Reading a minibinder interface on a rubrerythrin domain

The surface that the binder covers is formed by two helical stretches of the target and the loops beside them, where aromatic and aliphatic side chains lie among polar and charged ones. The target is a rubrerythrin diiron-binding domain-containing protein from Chloroflexota, and the binder is an 81-residue miniprotein.

Target sequence: MGDEGLDSALMALSIAIQTEMDGREFYKRAAERTNDPGGKILFISLADDELEHLRLLRAQKEALAKEGRWLRQPETEADAHRAQVEGAPIFSREALREDISVYTSELSALRMAFLMEKDAVAFYSKAASETHDPDGKAMYEYLVGMEKEHQRILEEEYNALAKEFWSAMGFEPF

Starting binder sequence: SNYTPKEFIDALVDLSEESKDTLREVAARFGIDIDGGNFKKLSKEQLKALRAAAVIASELQKAGILTPEALEREVREYLAQ

The two are predicted to dock like this:
């Protein structure tokens, strides 16, 4: 890898690290602001996943910067993390939501999270396509898969909570 | 001619807290306490008004012209059709 190719790869990793740090902070704050126990656990779990992604990216950046090589990602760790995040329904359907501001706050957090994950999928997909080293490409493809799973869980939960909100309003069926 | 469930919910999610206060004020002018949690007692016309008010408020917010007076006027015009 030439100096310009190495610099470009290190820049992409630096951007990825910052994105994961920002995402983790978002999920930590979302968990703090969410009173629903299931929702709090969801956001904590997603923050923990972002922290694991951050650790992986930092190790890759260090190896690339110091040794000029990418590290191979263990497949077993990917399977373990994916299995720990359960899908909808997650937020309580019988929760004590007394006004529209509580529902819209929860839905807003889920939508913001979904958009964040959508942007992450786009970034890692592009990074994978531009990375020719098989270990580097595999790392980015692993992250694409993880963030697509997060995106799916968040979209499904948004839709489930929106349907519950509609039903609680007393309107016609969703 | 009613706005869809998705349009209503997405509009509510889009509103700032200040815009939600405007929605609360205008809804009250139609006899609706949106924080009361008892929407099952609302008439079909009140539900239509509430649904329209949320979507129109979101549109006026995006345009930077949301006021209680503008929202009430637009909702009443919508209902008159």
């Amino acid at each position: 890898m030439g100096d310009e190719g190495l610099d470009s790869a290190l820049m992409a990793l630096s951007i990825a690290i910052q994105t994961e740090m920002d995402g983790r902070e978002f999920y930590k704050r979302a968990a703090e602001r969410t009173n629903d126990p299931g929702g709090k656990i969801l956001f904590i779990s997603l923050a923990d996943d972002e922290l694991e992604h951050l650790r992986l990216l930092r190790a890759q950046k260090e190896a690339l910067a110091k040794e000029g090589r990418w590290l191979r990602q263990p497949e077993t760790e990917a399977d373990a993390h994916r299995a720990q995040v359960e899908g909808a329904p997650i937020f309580s359907r019988e929760a004590l939501r007394e006004d529209i501001s509580v529902y819209t706050s929860e839905l807003s957090a889920l939508r913001m999270a979904f958009l964040m994950e959508k942007d992450a999928v786009a970034f890692y997909s592009k990074a994978a396509s531009e990375t020719h080293d098989p270990d580097g490409k595999a790392m980015y493809e692993y992250l694409v898969g993880m963030e697509k799973e997060h995106q799916r869980i968040l979209e499904e939960e948004y839709n489930a909570l929106a349907k519950e909100f509609w039903s609680a309003m007393g309107f016609e069926p969703f | 001619s009613n706005y869809t469930p998705k349009e209503f919910i997405d509009a509510l999610v889009d509103l700032s807290e200040e815009s939600k206060d405007t929605l609360r004020e205008v809804a009250a002018r139609f006899g609706i306490d949106i924080d009361g949690g008892n929407f099952k007692k609302l008439s079909k016309e009140q539900l239509k008004a509430l649904r329209a008010a949320a979507v129109i408020a979101s549109e006026l917010q995006k345009a930077g012209i949301l006021t209680p007076e503008a929202l009430e006027r637009e909702v009443r015009e919508y209902l008159a059709q």

Every structure and binding effect described here is predicted by computation, not measured. Each trial makes one replacement in the incumbent, the best binder so far, and is judged against it.

Problem 1. What follows from replacing F with L at position 8, in the binder's first helix?

Solution. The replacement is predicted to destabilize the complex. F8 lies against the target's W166, M169 and F171, and leucine loses M169. Binder D10 gains a salt bridge to target R111 and other contacts shift, but the smaller side chain probably fills this hydrophobic patch less well. The starting design remains the incumbent.

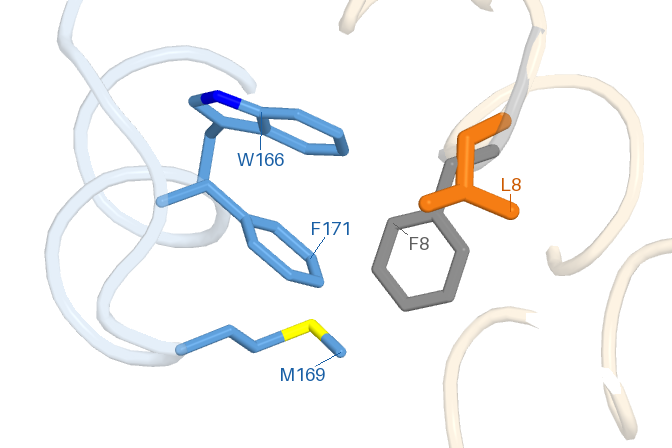
F to L at position 8, with the old side chain gray, the new one orange, and target W166, M169 and F171 blue. These views use one predicted model apiece and draw its polar contacts as dashes; a bond that most other predictions lack is treated as absent in the text.

Problem 2. How does the binder fare with V to F at position 13, in the same helix?

Solution. This is computed to be highly unfavorable. V13 nestles against target L107, S108 and R111, whereas the variant cannot be placed on the target reliably. A rigid ring may be too bulky here. Valine stays.

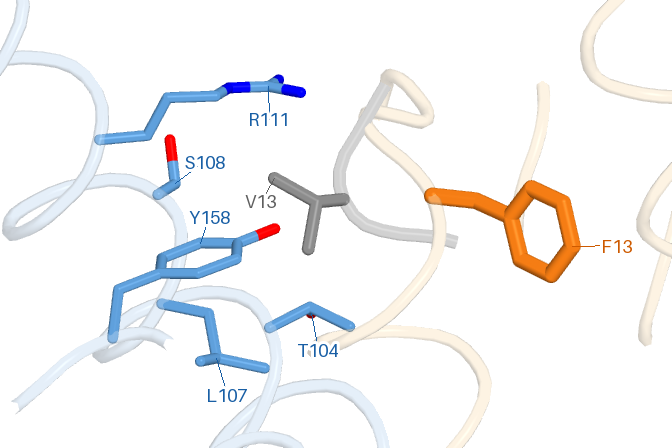
V to F at position 13, overlaid on the incumbent's pose, with target L107, S108 and R111.

Problem 3. What about V to Y at position 13?

Solution. Tyrosine is predicted to destabilize the complex greatly, and valine is kept. No dependable binding geometry emerges. A hydroxyl could in principle hydrogen-bond to target S108 or R111, but it comes on a ring that presumably shares phenylalanine's difficulty.

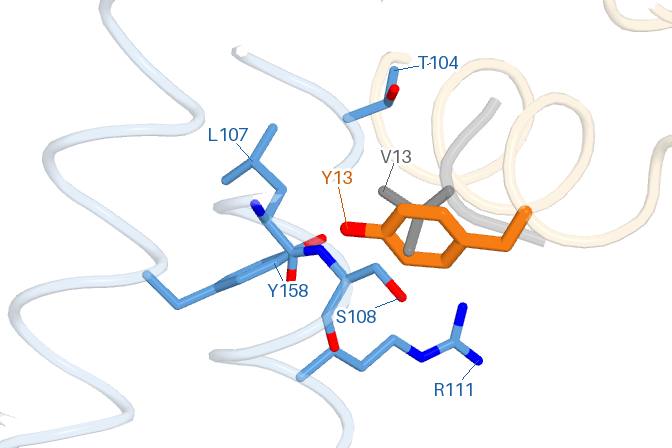
V to Y at position 13, with target L107, S108, R111 and Y158.

Problem 4. What is the effect of P to I at position 5, early in the first helix?

Solution. The computed effect is strongly unfavorable, so proline stays. P5 rests on target W166 and F174, while the variant's placement is uncertain. Proline stacks well on aromatic rings and suits the start of a helix, and isoleucine may give up both advantages.

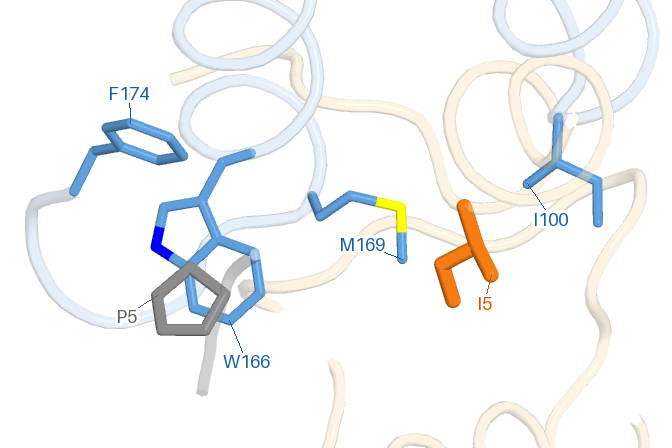
P to I at position 5, overlaid on the incumbent's pose, with target W166 and F174.

Problem 5. How does R to G at position 51, in the binder's third helix, affect the complex?

Solution. A large destabilization is predicted. R51 leans on target W166 and forms a salt bridge with E172. Glycine can do neither and tends to loosen helices, which may be why the variant finds no trustworthy position. Arginine is retained.

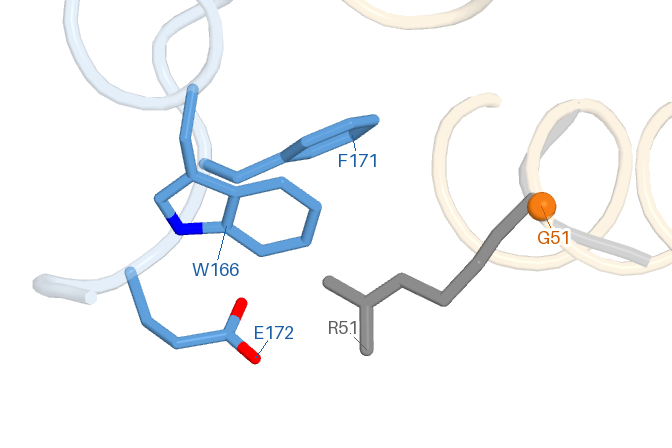
R to G at position 51, overlaid on the incumbent's pose, with target W166, F171 and E172.

Problem 6. What happens with F to R at position 8?

Solution. Arginine is computed to be very unfavorable, and the incumbent stands. The contacts of F8 with target W166, M169 and F171 give way to an uncertain binding mode. With the leucine result, this suggests that the site prefers a large, uncharged ring.

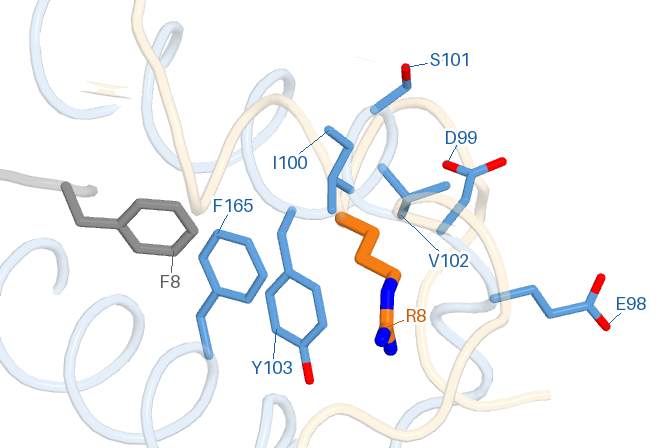
F to R at position 8, overlaid on the incumbent's pose, with target residues including I100, Y103 and F165.

Problem 7. How does the binder fare with V to L at position 13?

Solution. Leucine is predicted to stabilize the complex. It keeps valine's contacts with target L107, S108 and R111 and also reaches T104 and Y158, apparently filling spare room without a ring's bulk. Elsewhere, binder D10 trades its hydrogen bond to target Y158 for a salt bridge with R111, and binder K40 meets target A168. Binder K20 no longer rests against target T104, and binder R24 loses its hydrogen bond to target S101. This variant becomes the incumbent.

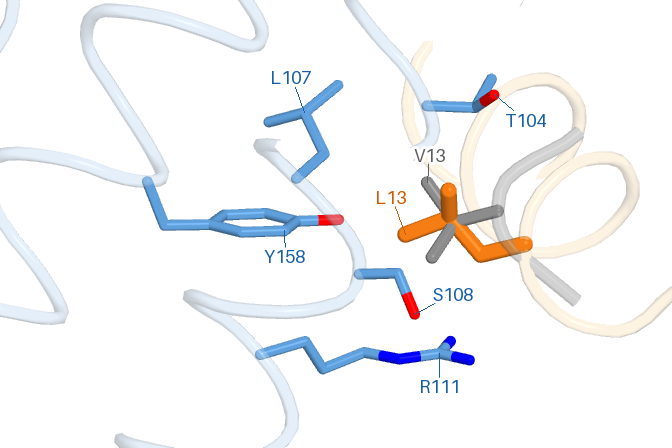
V to L at position 13, with target T104, L107, S108, R111 and Y158.

Problem 8. What follows from L to K at position 13?

Solution. The replacement is computed to be strongly unfavorable, so leucine stays. Its fit between target L107 and Y158 is lost to a placement too doubtful to interpret. Lysine would bring a positive charge into a partly nonpolar site beside target R111, a likely source of repulsion.

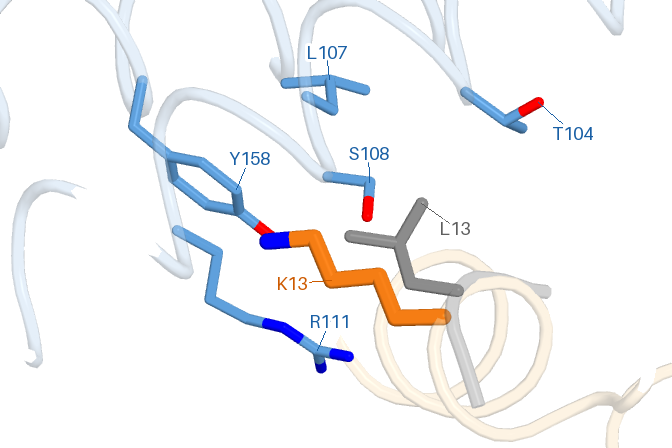
L to K at position 13, overlaid on the incumbent's pose, with target L107, R111 and Y158.

Problem 9. What is the effect of L to F at position 12, in the first helix?

Solution. Phenylalanine is predicted to destabilize the complex substantially. L12 touches target T104 and F165, while F12 keeps T104 but exchanges F165 for I100. The ring may not fit where leucine does, giving up a useful hydrophobic partner. The incumbent is unchanged.

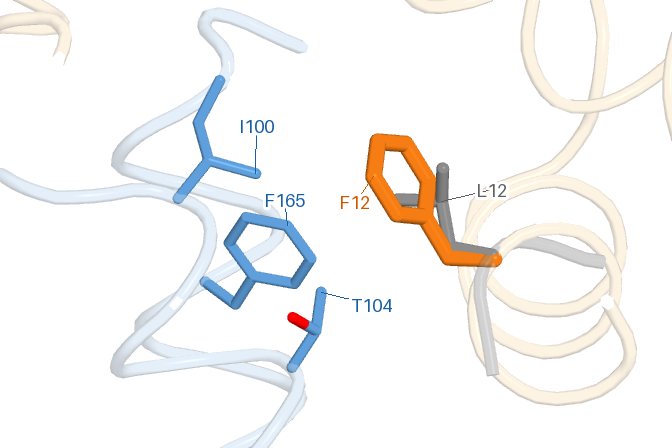
L to F at position 12, with target I100, T104 and F165.

Problem 10. What happens with I to V at position 34, in a binder loop?

Solution. The computed result is highly unfavorable, and isoleucine stays. I34 meets target I100, but the valine variant has no reliable placement. A shorter side chain may cover I100 poorly, though that contact alone hardly explains so large an effect.

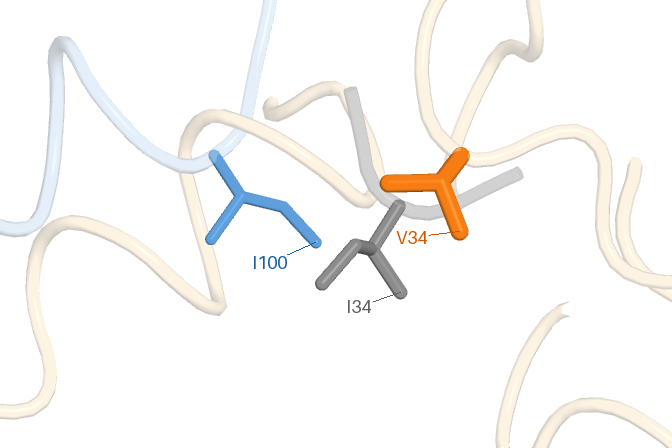
I to V at position 34, overlaid on the incumbent's pose, with target I100.

Problem 11. How does I to Q at position 9, in the first helix, affect the complex?

Solution. Severe destabilization is predicted. I9 sits against target A162 and F165, nonpolar residues with no side-chain partner to offer an amide. That mismatch may be why the glutamine variant cannot be positioned with confidence. Isoleucine is kept.

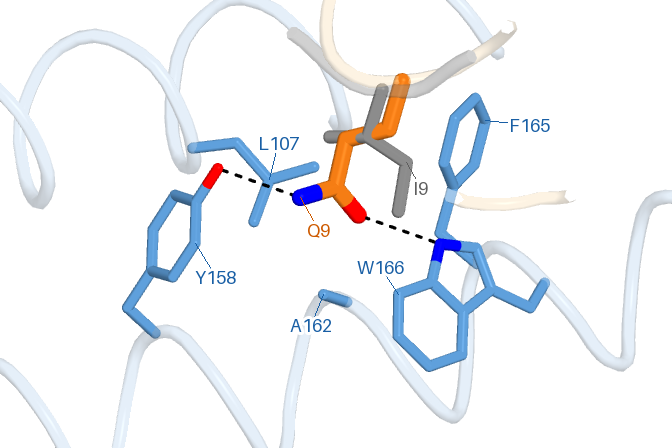
I to Q at position 9, with target A162, F165 and W166.

Problem 12. What about L to M at position 13?

Solution. Methionine is computed to be very unfavorable, so leucine remains. Both touch target T104, L107, S108, R111 and Y158. Elsewhere, binder I9 gains target W166 and binder L47 loses target G170. These small shifts do not explain the result; perhaps a flexible, unbranched chain fits less snugly.

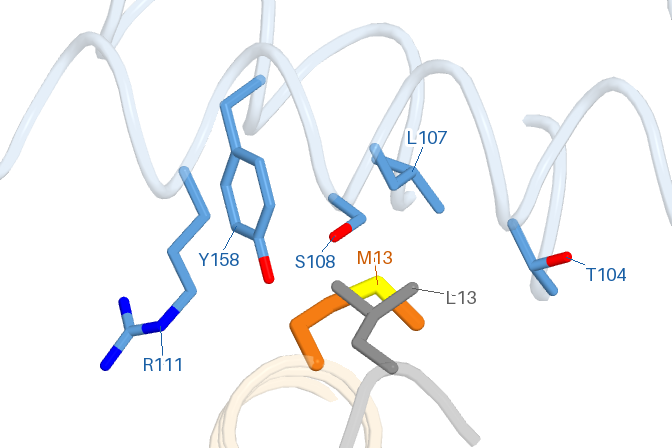
L to M at position 13, with target T104, L107, S108, R111 and Y158.

Problem 13. What follows from I to W at position 34?

Solution. Tryptophan is predicted to stabilize the complex, and the variant takes over as incumbent. Old and new side chains both touch target I100, so no new partner accounts for the gain. The broad ring may cover I100 more fully, an inference that also fits valine's poor showing.

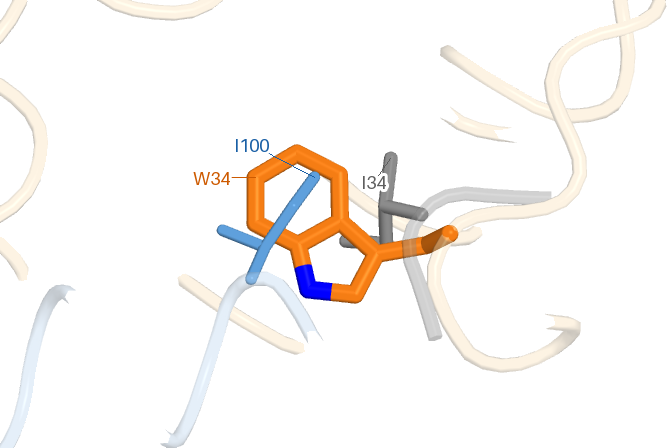
I to W at position 34, with target I100.

Problem 14. What is the effect of L to D at position 47, in the third helix?

Solution. A strongly unfavorable effect is computed, and leucine stays. L47 lies along target M169, G170 and F171. Aspartate keeps F171 and hydrogen-bonds to the backbone of E172, but loses M169 and G170. Binder L42 and L50 gain target F171, while binder F39 loses target D99, binder K40 loses target A168, and the salt bridge from binder R51 to target E172 breaks. The new hydrogen bond probably cannot repay placing a charge on a nonpolar patch.

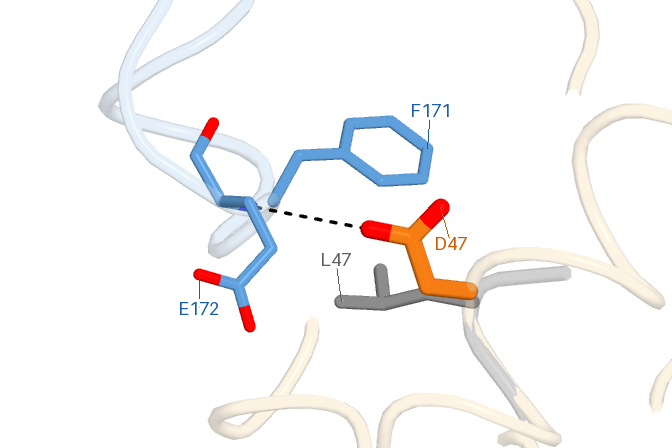
L to D at position 47, with the old binder overlaid on the new pose, beside target F171 and E172.

Problem 15. How does the binder fare with F to P at position 39, in a loop?

Solution. Proline is predicted to destabilize the complex greatly. F39 spans target E98, D99, I100 and M169, whereas P39 reaches only M169, and binder K40 loses target A168. Proline seems too small to bridge these two parts of the target and may also reshape the loop. The incumbent stands.

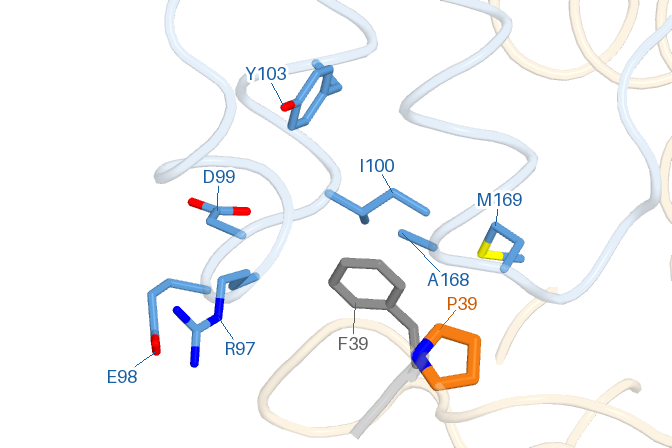
F to P at position 39, with target E98, D99, I100 and M169.

The best design overall carries V to L at position 13 and I to W at position 34. Its interface is modelled with confidence, and it is computed to be far more favorable than the start.

Final binder sequence: SNYTPKEFIDALLDLSEESKDTLREVAARFGIDWDGGNFKKLSKEQLKALRAAAVIASELQKAGILTPEALEREVREYLAQ

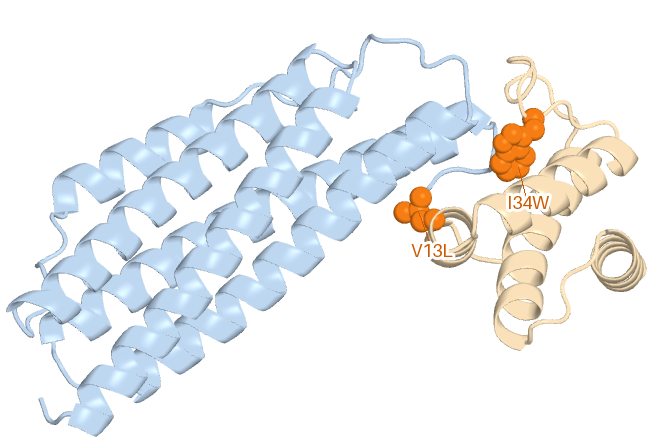
The final complex, with the target pale blue, the binder pale orange, and side chains that differ from the start as orange spheres.

For this target, the predictions favor well-fitted nonpolar side chains. The target's patch from A162 to F174, centered on F165, W166, M169 and F171, suits binder proline at position 5, phenylalanine at 8, isoleucine at 9 and leucine at 12 and 47. Between target L107 and Y158, binder position 13 does best with leucine, ahead of valine. Around target I100, the binder's loop favors large aromatics, tryptophan at 34 and phenylalanine at 39. Complementary charges complete the modelled interface: binder R51 pairs with target E172, and binder D10 and D14, untested by replacement, pair with target R111.

The predictions argue against charged or polar side chains at binder positions 8, 9, 13 and 47, aromatic rings at 12 and 13, and methionine at 13. They also disfavor giving up proline at 5 or shrinking the side chains at 8, 34, 39 and 51.